Tuning a nanobody against a BrnT family toxin

The site on this target, a BrnT family toxin from Gammaproteobacteria, poses a mixed chemical problem. Aromatic and aliphatic side chains lie among acidic residues and exposed backbone groups, so a binder has to cover greasy surface while leaving polar atoms with partners or access to water.

Target sequence: MPVLSLFGLIFEWHDDKFELVHKKRGITLDEVASVFFDSNSLEKEDFGAYSEQRTLIIGMSNQARLLVVVWTQRDETYRIITAFFPTKHQEREYAHARH

Starting nanobody: EVQLVESGGGLVQPGGSLRLSCAASGFDFDDNILSWVRQAPGKGLEWVATIRPDGDDKDYVDSVKGRFTISRDNAKKSLYLQMNSLRAEDTAVYYCAKPLSSPGSGASRGQGTLVTVSS

In silico complex, binder last:
């Protein structure tokens, strides 16, 4: 599984998954990484039928658009599972969240 | 609560130097990755540098390599950015940032300190 440093953070992903994300949605790993700096982001635990706990984050990217990023922490690395654009419901959730 | 307070900004001529400081509280400073990010007038947020907890593992955006040095003092809970050979394009509000590092930790950023590089 490839490992890349973006903004001084260590990321890993499946190449096939992120080719799909980039090709179909125009979302780069660089933009995904920027979401982790959004102090207004909304985190949710994703307790689906997965073998590991996953976290969903809704946050503003460095291109001034909202992304949904599904990830999990692995030691000192961010394992990115997928990224996509929010639904209207998720946009409203982000807009209503205040911290 | 997490607090990050930047200081040390000001007006400086091209080729000059400034040292920015960030006083941190409300989180386990010693175990967190810390970064400087900046925002130039009319532009989006740009990552500048990151330092890992051990203080020796550092990364920089290419445009500042060789000119800027990030450092931390874990005893003082402080982050620093030494900026040398400043250029007009370094003009920005500089922010001390704690990126989201684990679920529930949250990301934080200070209010920023203005650096203006102008003759």
């Amino acid at each position: 599984m490839p490992v890349l440093s973006l903004f001084g953070l260590i990321f890993e992903w499946h190449d096939d998954k992120f080719e799909l994300v980039h090709k179909k949605r125009g979302i780069t790993l660089d933009e995904v990484a920027s979401v982790f700096f959004d102090s207004n982001s909304l985190e949710k635990e994703d307790f689906g039928a997965y073998s590991e706990q996953r976290t969903l984050i809704i946050g503003m990217s460095n291109q001034a658009r909202l992304l949904v990023v599904v990830w999990t922490q692995r030691d000192e690395t961010y394992r990115i599972i997928t990224a996509f654009f929010p639904t209207k419901h998720q946009e409203r959730e982000y807009a209503h969240a205040r911290h | 609560e997490v607090q990050l307070v930047e200081s040390g900004g000001g007006l400086v001529q091209p080729g000059g130097s400034l040292r920015l400081s960030c006083a941190a509280s409300g989180f386990d400073f010693d175990d967190n990755i810390l970064s400087w990010v900046r925002q130039a007038p009319g532009k989006g947020l740009e990552w500048v540098a990151t330092i890992r907890p051990d203080g020796d593992d550092k990364d920089y955006v290419d445009s500042v390599k060789g000119r800027f040095t990030i450092s931390r003092d874990n005893a003082k809970k402080s982050l620093y950015l030494q900026m040398n050979s400043l250029r007009a394009e370094d003009t920005a509000v500089y922010y001390c940032a704690k990126p989201l590092s684990s679920p529930g930790s949250g990301a934080s950023r200070g209010q920023g300190t203005l650096v203006t590089v102008s003759s």

All structures and binding verdicts here come from prediction, and none has been measured. Numbering is sequential along each chain rather than by an antibody scheme.

At the start, the binder's CDR2 and framework Trp47 meet the target stretch from Phe7 to Ile10, while CDR3 reaches across target Phe36, Phe37, Glu43, Trp71 and Gln73. Each round edits the current lead, initially the starting nanobody, and is judged against it.

1. The CDR3 edits L100A and S105G are classed together as affinity-enhancing in the prediction. Ala100 gives up leucine's packing against target Glu43 and Trp71, but still touches Phe36 and keeps its backbone hydrogen bonds to Phe36 and Tyr78. Position 105 only grazes Glu43 either way. Nearby, binder Ser102 takes over a Trp71 contact from Pro103 and a backbone hydrogen bond to Gln73 from Ser101. Binder Gly104 loses its bond to Glu43, and Pro53 now touches target Glu76. The loop may settle better with smaller side chains, though neither edit can be credited alone. Both carry forward.

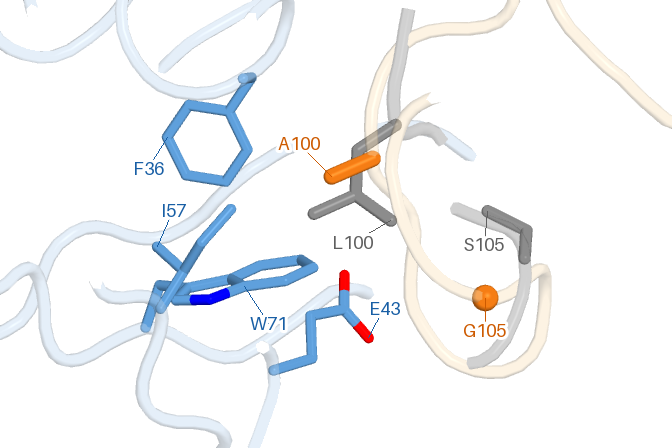
L100A and S105G beside target Phe36, Glu43, Ile57 and Trp71, with old side chains gray, new ones orange and target residues blue. Throughout, dashed lines are the polar contacts of just the one model drawn; a bond that most other predictions lack is treated as absent in the text.

2. With R52Y in CDR2, the binder is predicted to fall far short of the current lead. Arg52 hydrogen-bonds to the backbone of target Gly8 and rests against Ile10. The tyrosine variant cannot be placed reliably, so its contacts are unknown. A rigid ring may not fit where a flexible chain does. Arg52 stays.

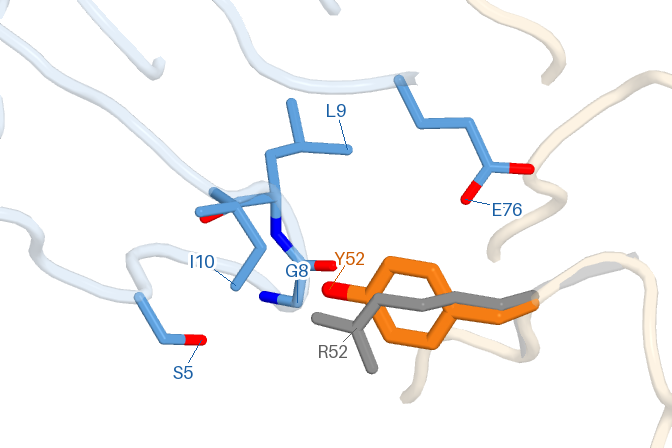
R52Y laid onto the earlier design's pose, near target Ser5, Gly8, Leu9, Ile10 and Glu76.

3. If P53R is introduced in CDR2, the computed verdict for binding is improvement. Proline simply leans on target Glu76. Arginine keeps that contact, adds a backbone hydrogen bond to it and forms a salt bridge with target Asp75. Binder Ile33 also reaches Glu76, and binder Asp59 gains a hydrogen bond to target Ser5. A positive charge facing this acidic loop is a plausible reason for the gain. This variant becomes the current lead.

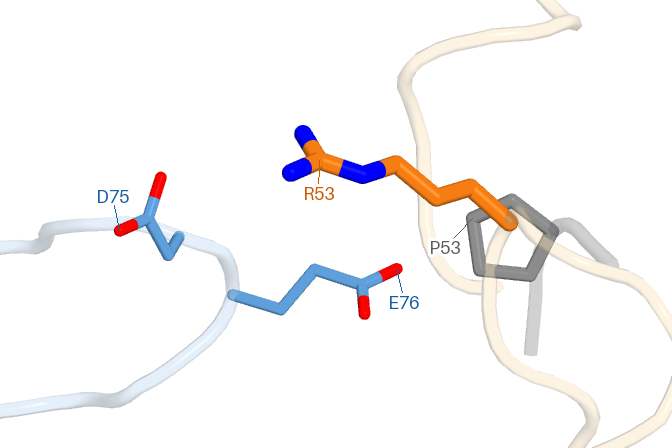
P53R with target Asp75 and Glu76.

4. The pair D28T and S102T is classed as neutral for predicted affinity. Position 28, in CDR1, has no lasting target contact with either side chain. In CDR3, Thr102 keeps the packing against target Trp71 and the backbone bond to Gln73, but trades the hydrogen bond that serine now makes to Thr55 for packing against Gln73. Binder Arg52 leaves target Gly8 and Ile10 for a salt bridge with Glu76. These exchanges may roughly cancel, and neither edit is kept.

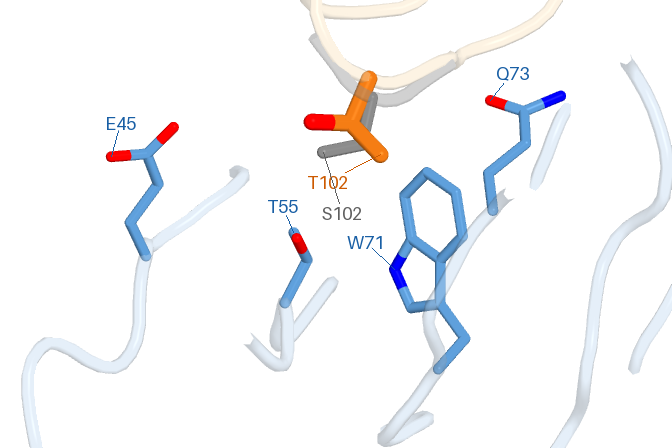
S102T among target Glu45, Thr55, Trp71 and Gln73.

5. With I33L in CDR1 and A100S in CDR3, the modelled binder underperforms the current lead. Leu33 touches target Leu9 and Glu76 just as isoleucine does. Ser100 retains alanine's contacts and even adds a hydrogen bond to target Glu43, so the contacts do not explain the decline. Partly burying a hydroxyl or moving a side-chain branch could each carry a cost. Both edits are dropped.

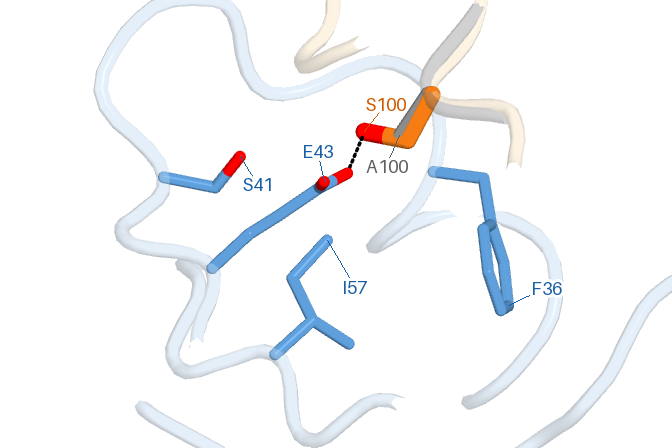
A100S near target Phe36, Ser41, Glu43 and Ile57.

6. If S35F and R52W are introduced, binding is expected to be severely impaired. In the current lead, Ser35 of CDR1 sits against target Phe37, and Arg52 contacts target Gly8, Ile10 and Glu76. The variant yields no trustworthy bound arrangement. The result echoes tyrosine at position 52, although a ring at 35 could also crowd the interface. Neither is retained.

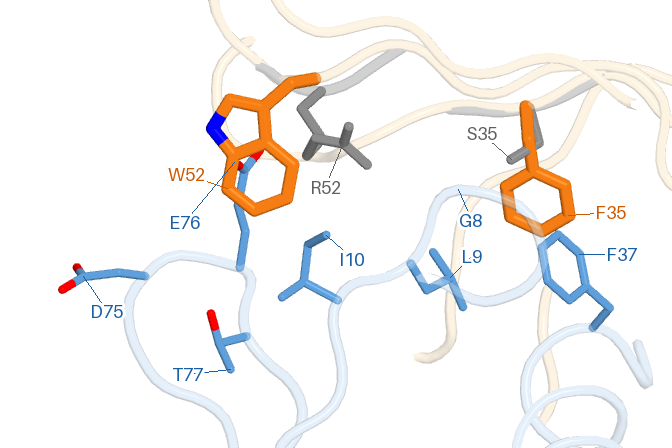
R52W and S35F overlaid on the earlier design's pose, with target residues including Gly8, Ile10, Phe37 and Glu76.

7. The CDR3 edit G105F is predicted to be affinity-reducing. Phenylalanine, like glycine, only brushes target Glu43, and binder Gly104 regains a backbone hydrogen bond to that residue. No lost contact accounts for the result. Perhaps the ring restricts the loop while finding no hydrophobic partner. Gly105 stays.

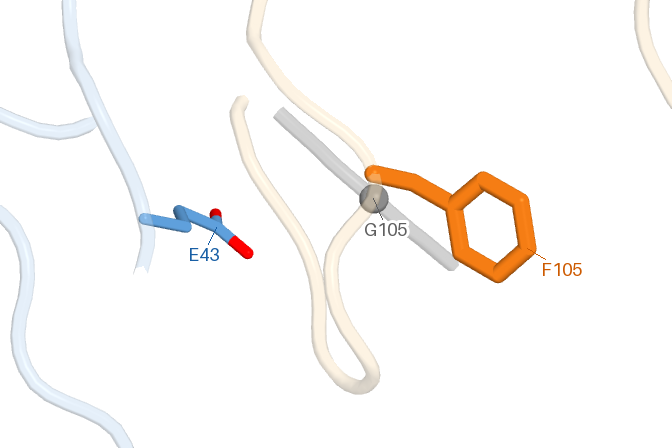
G105F beside target Glu43.

8. With R52K and S102T in place, the binder is predicted to match the current lead. Lys52 still lies against target Glu76 but loses the Gly8 hydrogen bond and the Ile10 contact. Thr102 again swaps the bond to target Thr55 for packing against Gln73. Those lost interactions therefore look dispensable in this setting, but the lead is unchanged.

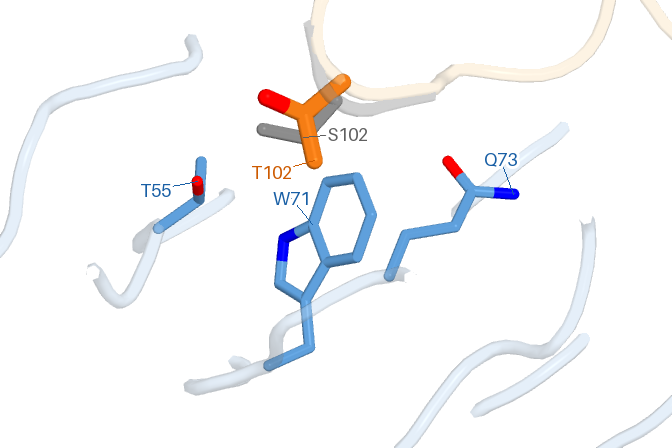
S102T with target Thr55, Trp71 and Gln73.

9. If R53W in CDR2 and P99G in CDR3 are introduced, the computed verdict is a large impairment. The edits remove the arginine that pairs with target Asp75 and the proline that covers target Leu9 and Phe37. No dependable complex emerges. Lost charge pairing, added bulk or a floppier CDR3 could each be responsible, and both edits are discarded.

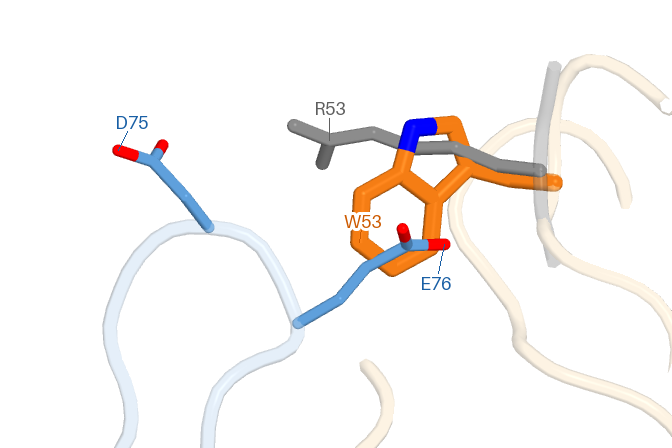
R53W placed on the earlier design's pose, beside target Asp75 and Glu76.

10. The combination of D28T and R52K comes out as affinity-neutral in the model. Binder position 28 again makes no stable contact, and Lys52 keeps only target Glu76 among arginine's partners. A flexible, positively charged replacement seems to be enough here. Neither edit is adopted.

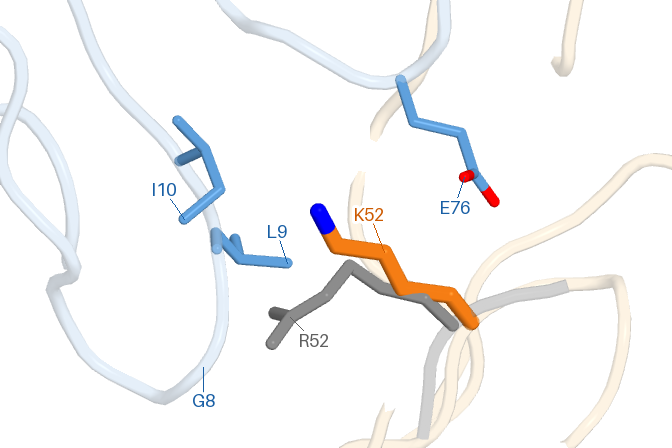
R52K near target Gly8, Leu9, Ile10 and Glu76.

11. With R52K alone, the binder is expected to perform about as well as the current lead. Lysine again touches target Glu76 without holding Gly8 or Ile10. Since this isolated edit is tolerated, losing those contacts is unlikely to explain the tyrosine result. Ring shape or loss of charge fits the evidence better. Arg52 remains.

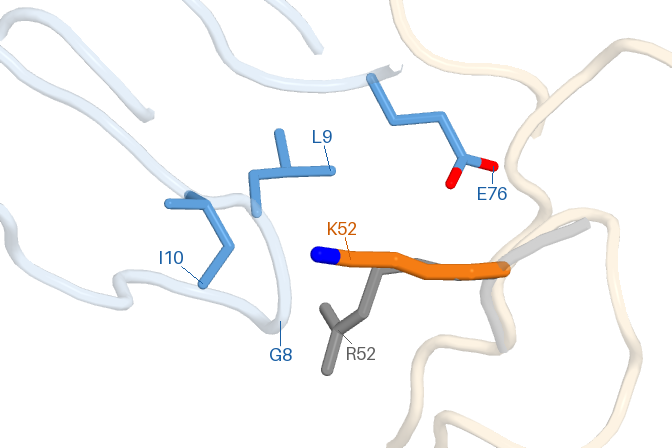
R52K alongside target Gly8, Leu9, Ile10 and Glu76.

12. If T50I is introduced in CDR2, predicted binding drops sharply. Threonine hydrogen-bonds to the backbone of target Phe7 and touches Gly8. Isoleucine packs against Gly8 and Leu9 but has no hydroxyl to make that bond. Binder Ser35 also loses target Phe37, and binder Asp59 loses Gly8, while Arg52 gains a salt bridge to target Glu76. The likely lesson is that this hydroxyl satisfies a backbone group and helps seat its neighbours, which extra grease cannot do. Thr50 stays.

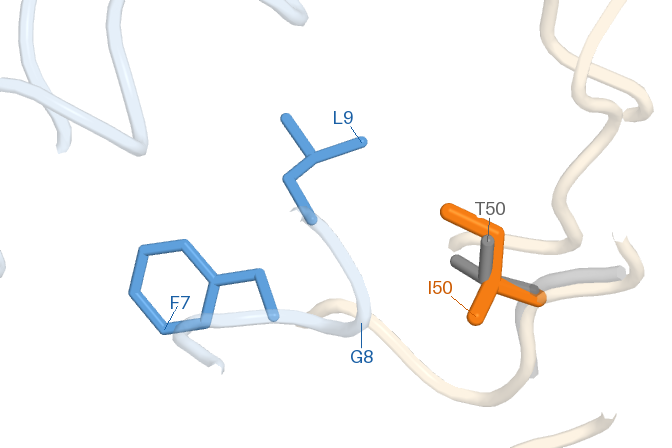
T50I against target Phe7, Gly8 and Leu9.

13. The CDR1 edit D30S is computed to be affinity-neutral. Neither aspartate nor serine engages the target consistently, which probably explains why removing the charge matters so little. The edit is not kept.

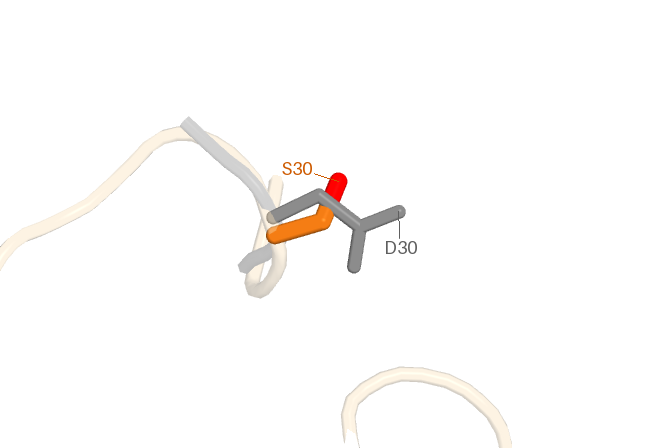
D30S, with no target residue close enough to be drawn.

14. With S101G and G106D in CDR3, the binder is predicted to trail the current lead by a wide margin. Position 101 only skims target Glu43, Trp71, Gln73 and Tyr78, before and after. Gly106 hardly meets Glu43, whereas Asp106 brings a negative charge close to that carboxylate. Repulsion is the natural suspect, though extra flexibility from Gly101 may contribute. Both are dropped.

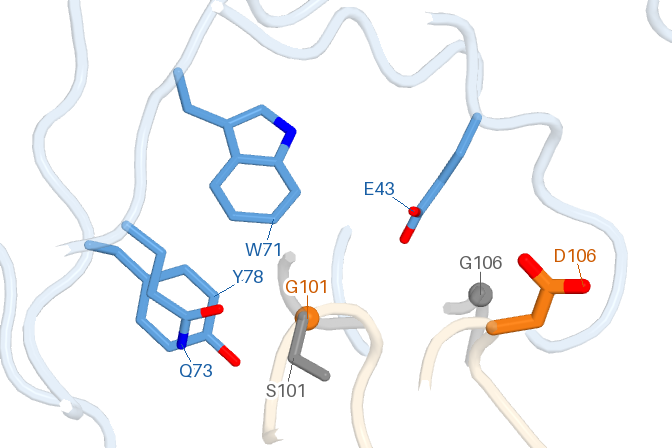
S101G and G106D with target Glu43, Trp71, Gln73 and Tyr78.

15. If S102N is introduced, the modelled verdict is essentially no change. Asparagine reproduces serine's hydrogen bond to target Thr55, its packing against Trp71 and its backbone bond to Gln73. This CDR3 position appears to accept several compact polar side chains. Ser102 remains.

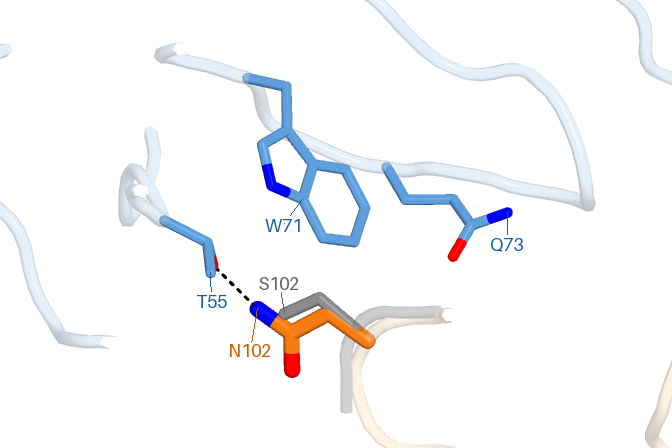
S102N beside target Thr55, Trp71 and Gln73.

16. The CDR3 pair A100M and A107G is classed as strongly affinity-reducing in the prediction. Met100 keeps alanine's contacts and adds target Ile57 and Trp71, while binder Gly104 bonds to target Glu43 through its backbone. Gly107 loses alanine's contact with target Phe37 and merely grazes Ser39. The missing methyl group, the bulk at position 100 or both may outweigh the added packing. Neither edit carries forward.

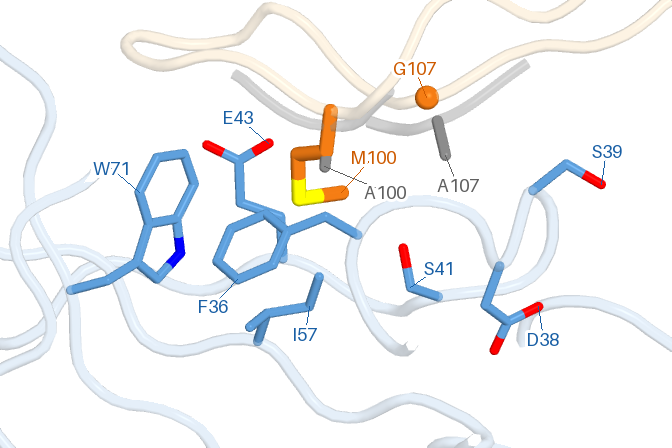
A100M and A107G amid target residues including Phe36, Ser39, Glu43, Ile57 and Trp71.

The best design overall is the one from round 3, carrying P53R, L100A and S105G. It is predicted to bind far better than the starting nanobody, with moderate confidence in the modelled interface.

Final sequence: EVQLVESGGGLVQPGGSLRLSCAASGFDFDDNILSWVRQAPGKGLEWVATIRRDGDDKDYVDSVKGRFTISRDNAKKSLYLQMNSLRAEDTAVYYCAKPASSPGGGASRGQGTLVTVSS

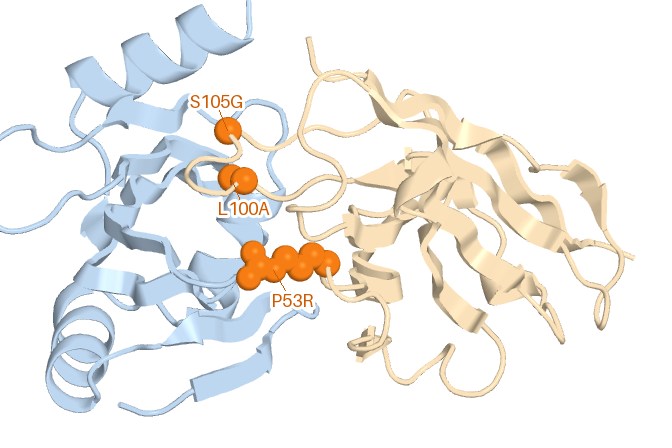
The final complex, with the target pale blue, the binder pale orange and the side chains that differ from the start as orange spheres.

The predictions favor a binder that covers target Leu9 with Ile33 and Pro99, and surrounds target Phe37 with its own Ser35, Val37, Trp47, Pro99 and Ala107. None of these binder positions is edited alone, so their individual importance is uncertain. The evidence in CDR2 is cleaner. It favors a hydroxyl at binder position 50 for the backbone of target Phe7, arginine or lysine at 52, and arginine at 53 facing target Asp75 and Glu76.

In CDR3, the favored pattern is alanine at 100, with its backbone bonded to target Phe36 and Tyr78, a compact polar residue at 102 against target Trp71, and glycine at 105. The changes tried at binder positions 28 and 30 make little predicted difference. The models argue against isoleucine at 50 and aromatic rings at 52 or 105. On the weaker evidence of paired edits, they also disfavor an acid at 106 beside target Glu43, bulky hydrophobic residues at 35, 53 or 100, and glycine at 99 or 107.